# Reshaping a nanobody interface on methionine sulfoxide reductase

The starting design was a nanobody lying across the β-strands of its target, a peptide methionine sulfoxide reductase from Alphaproteobacteria, or possibly one domain of it.

Target sequence: MERAKFDAAFKELPEGYSEGIYDGRRFGVTVRRSKDGRRNSLFARELAGSDLISFNLYRVSSGKASLKPCEMSADKVVAFVLSYRPDA

Starting nanobody: ELQLVESGGGLVQAGGSLTVSCAASGRLSGLLRMGWSRQAPGKERELVAGIYGDGSTAYADTVKGRFTISRDNAKNTLYLQMNSLKPEDTAMYYCAAILENRGGGYDHYWGQGTQVTVSG

All structures and effects on binding here were computed, not measured. Numbering runs sequentially along each chain rather than following an antibody scheme.

Binder residues L32, Y52, I98 and Y106 gathered around target F43, while R33 and L47 rested on target L52. In CDR2, Y52 and S56 met target R45. CDR3 made backbone hydrogen bonds to target S41 and N56. This design was the first reference, meaning the best so far, on which each round was built.

## Round 1: R33P/Y106Q

Adding R33P/Y106Q was predicted to make binding much weaker. No reliable pose emerged. Binder R33 had touched target L52, and Y106 had covered target S41, L42 and F43. Proline may have strained CDR1, and glutamine would offer less nonpolar surface.

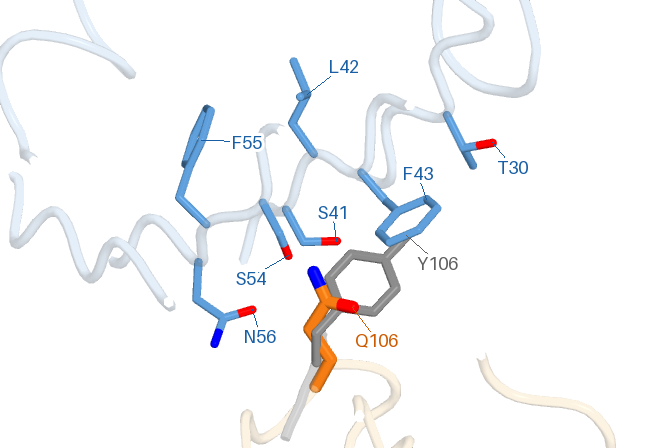
Y106Q overlaid on the earlier pose, with the old side chain gray, the new one orange and target residues, including S41, F43 and N56, blue. Only one of the repeated predictions is pictured each time, with dashes for its possible hydrogen bonds; the text counts only contacts that most of the models share.

## Round 2: Y52R/I98R

Y52R/I98R seemed to leave predicted affinity far lower. Both original side chains had lain against target F43, and the variant could not be placed confidently. Two positive charges probably suited that ring poorly, especially with target R45 nearby.

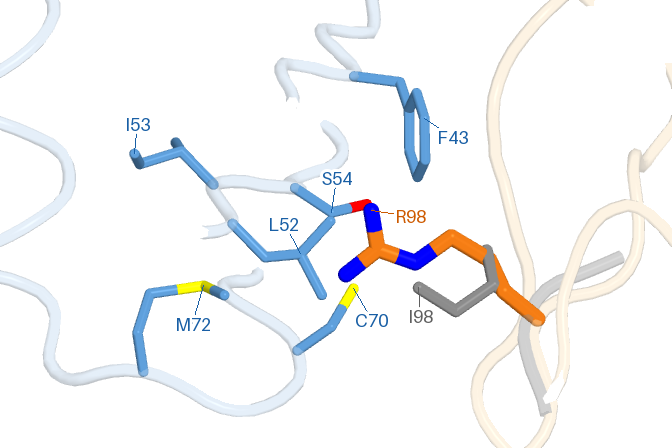
I98R overlaid on the earlier pose, near target F43, L52 and C70.

## Round 3: D54W/H108V

With D54W/H108V, modelled binding was much weaker than the reference's. Binder D54 had only grazed target R45, whereas H108 had leaned on target C70. Without a dependable pose, I could not tell whether the added bulk or the lost histidine mattered more.

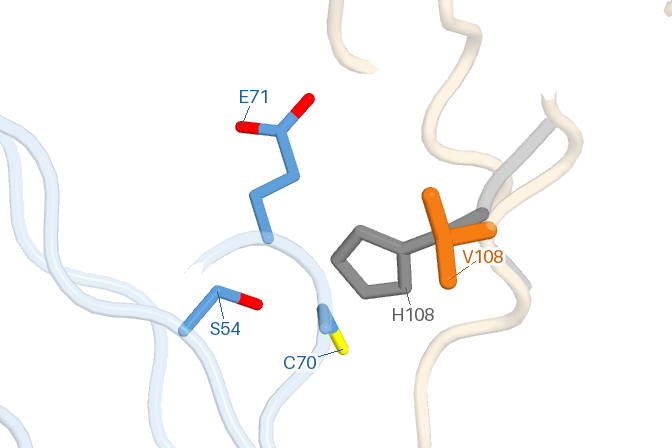
H108V beside target S54, C70 and E71.

## Round 4: G104S/G105Y

Introducing G104S/G105Y into CDR3 was expected to leave binding about the same. S104 kept the backbone bond to target S41 and reached target R32, S34 and R39. Where G105 had made little contact, tyrosine met target R39, N56 and Y58, and its backbone bonded to target R32. The extra contacts did not explain the flat result, and neither substitution was kept.

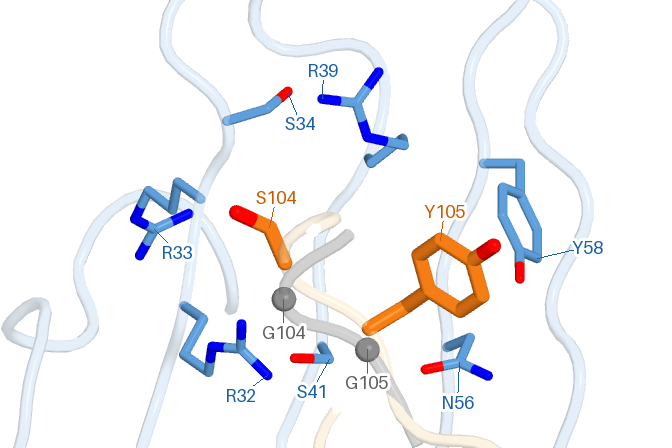
G104S/G105Y among target R32, R39, S41, N56 and Y58.

## Round 5: Y52L/S56T

Computed affinity appeared lower after Y52L/S56T. The leucine still reached target R45 but no longer F43, and the threonine lost serine's hydrogen bond to R45. Binder A58 also left target S50. New contacts from binder R33 and K64 apparently did not compensate.

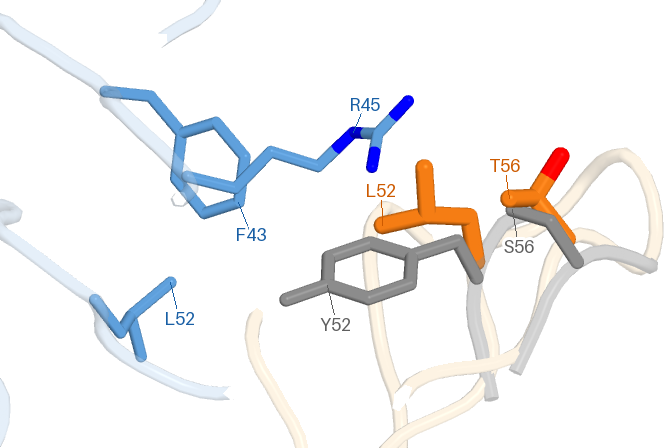
Y52L/S56T facing target F43, R45 and L52.

## Round 6: Y52D/Y106Q

The Y52D/Y106Q variant was predicted to bind far more weakly than the reference. Its placement was uncertain, but exchanging two rings beside target F43 for polar groups plausibly stripped away nonpolar packing.

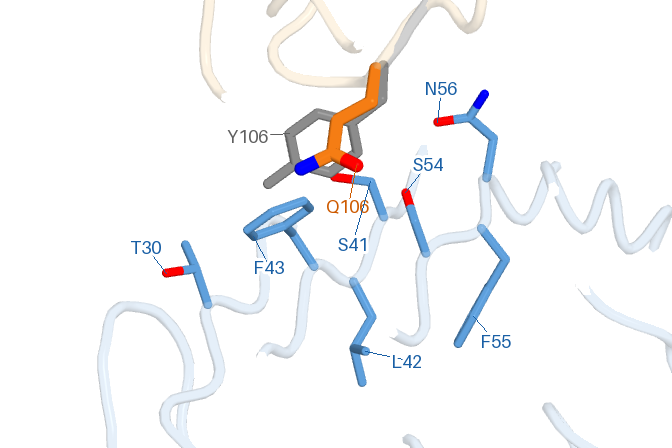
Y106Q overlaid on the earlier pose, near target S41, L42 and F43.

## Round 7: Y59F/E100P

Adding Y59F/E100P made modelled binding much weaker. Before and after, these positions only brushed target S50 and R32, respectively. However, binder I98 lost contact with target F43, so proline may have distorted the neighboring stretch of CDR3.

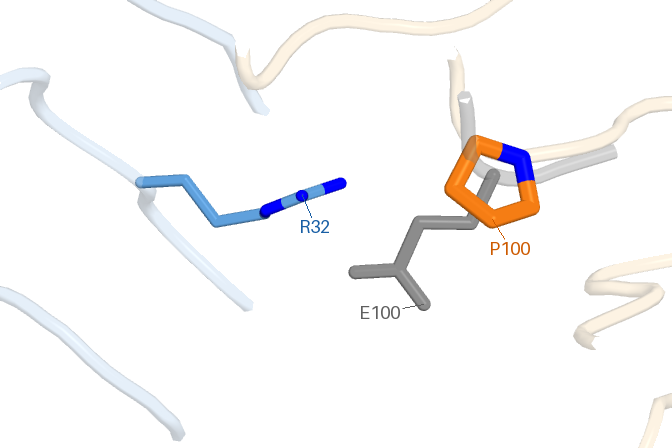
E100P next to target R32.

## Round 8: Y52R/G104A

Y52R/G104A appeared to leave computed affinity far lower. No convincing pose was found. Arginine again replaced the ring beside target F43 and R45, possibly repelling the latter. I suspected alanine less, since serine at binder position 104 had preserved the backbone bond to target S41.

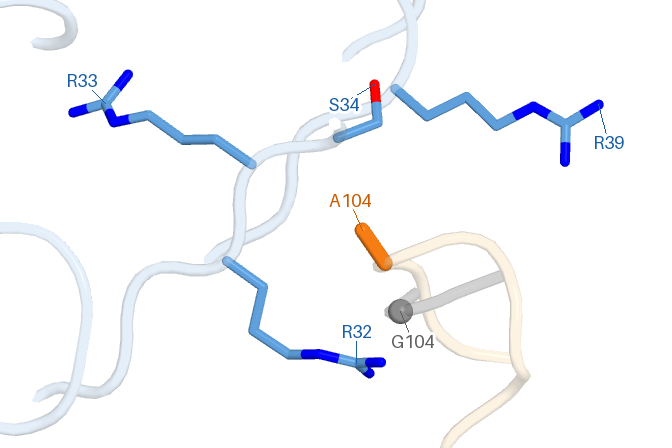
G104A near target R32, S34 and R39.

## Round 9: Y52I/Y106N

With Y52I/Y106N, predicted binding fell far below the reference. The isoleucine still touched target R45, and the asparagine hydrogen-bonded to target L42 and N56, but both positions lost target F43. That loss probably outweighed new contacts from binder R33 to F43 and from the framework to target E71.

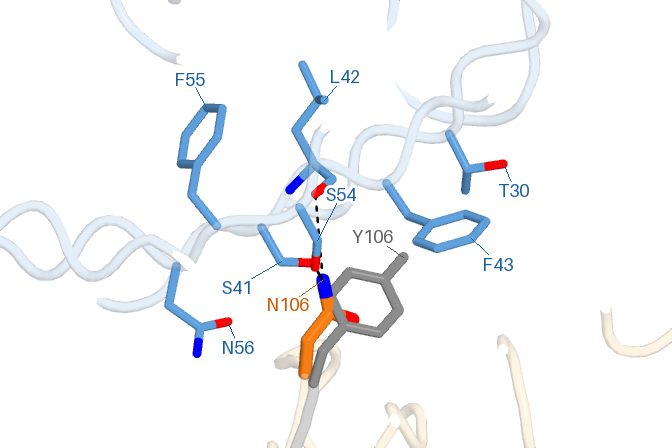
Y106N beside target L42, F43 and N56.

## Round 10: L32I/Y52H

Introducing L32I/Y52H was expected to weaken binding. In CDR1, I32 maintained contact with target F43. Binder H52 gained a hydrogen bond to target R45 but gave up F43, suggesting that the polar bond was a poor exchange for the packing.

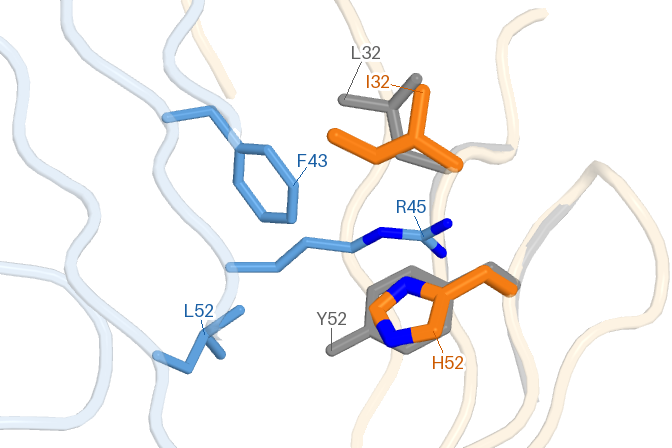
L32I/Y52H around target F43, R45 and L52.

## Round 11: I98Y/H108V

Predicted affinity came out far lower with I98Y/H108V. These CDR3 positions had contacted target F43 and C70, respectively. Tyrosine may have crowded the first site and valine underfilled the second, though there was no trustworthy pose to check.

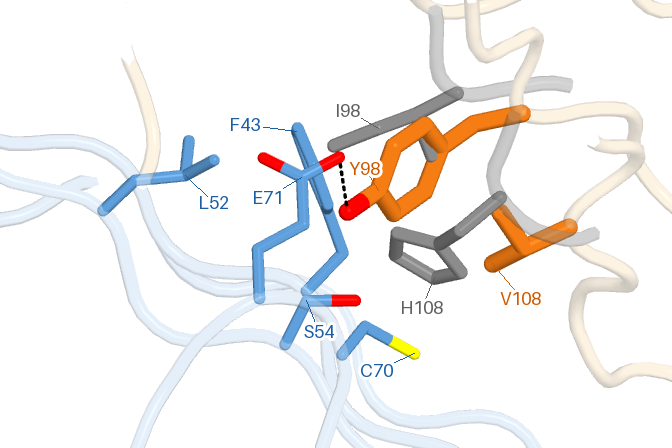
I98Y/H108V near target F43, C70 and E71.

## Round 12: R33K/Y52G

The R33K/Y52G variant was modelled as binding much more weakly than the reference. It had no well-defined placement. Lysine preserved the charge near target L52, so the likelier cause was deleting the side chain that had spanned target F43 and R45.

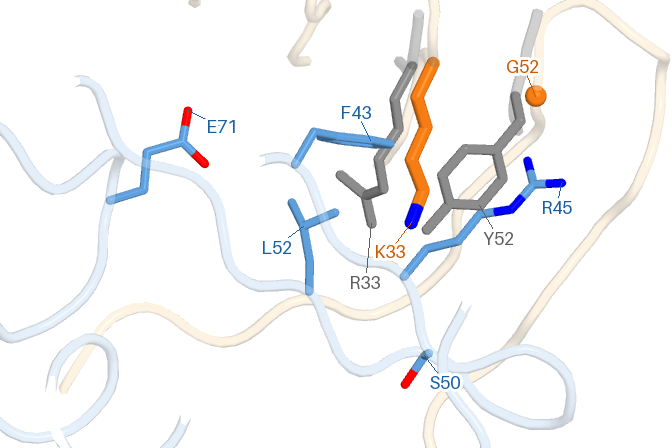
R33K/Y52G beside target F43, R45 and L52.

## Round 13: Y52E/A58Q

Adding Y52E/A58Q was predicted to weaken binding greatly. The pose was unresolved. Any attraction between glutamate and target R45 was apparently insufficient, and glutamine may have fitted poorly where the small binder A58 had met target S50.

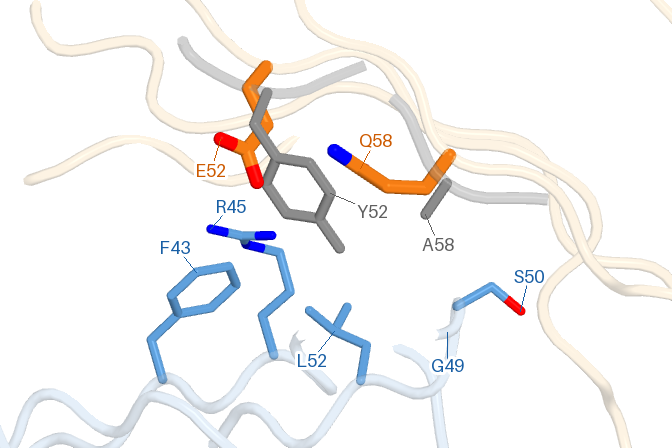
Y52E/A58Q near target F43, R45 and S50.

## Round 14: E100L/G105L

E100L/G105L seemed to leave predicted affinity higher. Both CDR3 positions had made only glancing contact. Now L100 lay against target R32, and L105 against target R39, N56 and Y58. Leucine plausibly suited the arginines' aliphatic stems and the tyrosine ring, although neither substitution was tested alone. This variant became the reference.

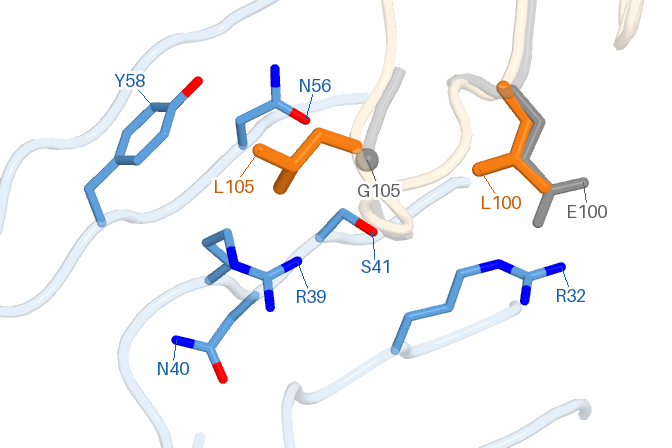
E100L/G105L among target R32, R39, N56 and Y58.

## Round 15: Y52F/L100Q

With Y52F/L100Q, computed binding was weaker than the new reference's. Binder F52 retained target F43 and R45 and added target L52, while Q100 scarcely reached target R32. Losing the leucine's packing seemed the likelier cause, and the reference stood.

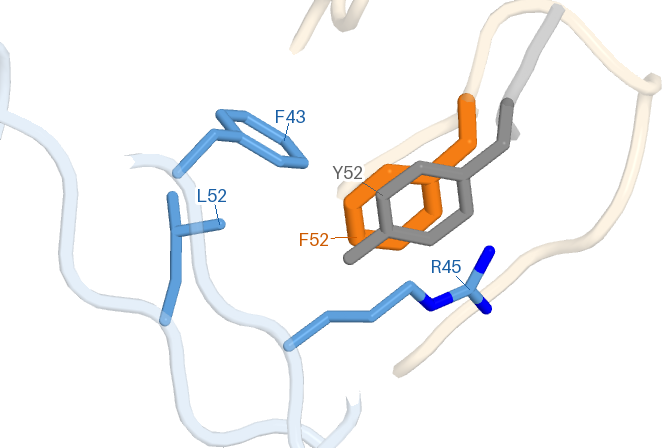
Y52F facing target F43, R45 and L52.

## Round 16: Y52F/Y106L

Adding Y52F/Y106L was predicted to make binding much tighter. Binder F52 held target F43 and R45. L106 kept target S41 and the backbone bond to N56, but traded target L42 and F43 for S54 and C70, while binder R33 gained contact with F43. The smaller, still nonpolar leucine may have let the surfaces settle together, though the gain belonged to the pair. Both substitutions were kept.

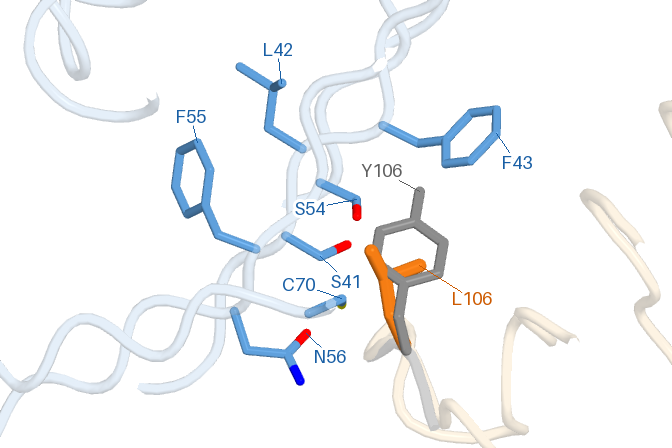
Y106L among target S41, F43, S54, N56 and C70.

## What the target wants from a binder

The best design carried Y52F/E100L/G105L/Y106L. Its interface was confidently modelled, and its predicted binding was far stronger than the starting design's.

Final nanobody: ELQLVESGGGLVQAGGSLTVSCAASGRLSGLLRMGWSRQAPGKERELVAGIFGDGSTAYADTVKGRFTISRDNAKNTLYLQMNSLKPEDTAMYYCAAILLNRGGLLDHYWGQGTQVTVSG

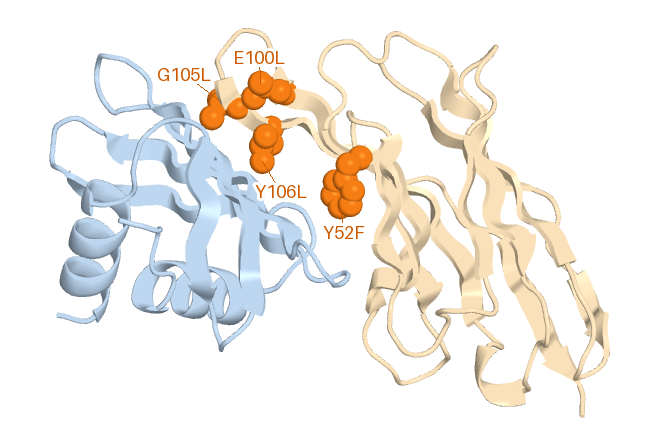
The final complex, with the target pale blue, the binder pale orange and the Y52F/E100L/G105L/Y106L side chains as orange spheres.

Because substitutions always came in pairs, preferences at single positions are inferences. The predictions favored a six-membered aromatic ring at binder position 52, spanning target F43 and R45, with binder L32, R33 and I98 also surrounding F43. In CDR3 they favored leucine at 100 against target R32, at 105 against target R39, N56 and Y58, and at 106 against target S41, S54 and C70.

Polar contacts framed this packing. The backbones of binder G103, G104 and L106 bonded to target R39, S41 and N56, respectively. Binder S56 bonded to target R45, binder H108 to the backbone of target C70, and binder R33 formed a salt bridge with target E71.

The predictions disfavored designs with charged, aliphatic, histidine or glycine replacements at binder position 52, amides at 106, arginine or tyrosine at 98, valine at 108, or proline at 33 or 100. Overall, they favored keeping target F43 covered and the CDR3 backbone bonds intact, while adding medium-sized nonpolar side chains along that loop.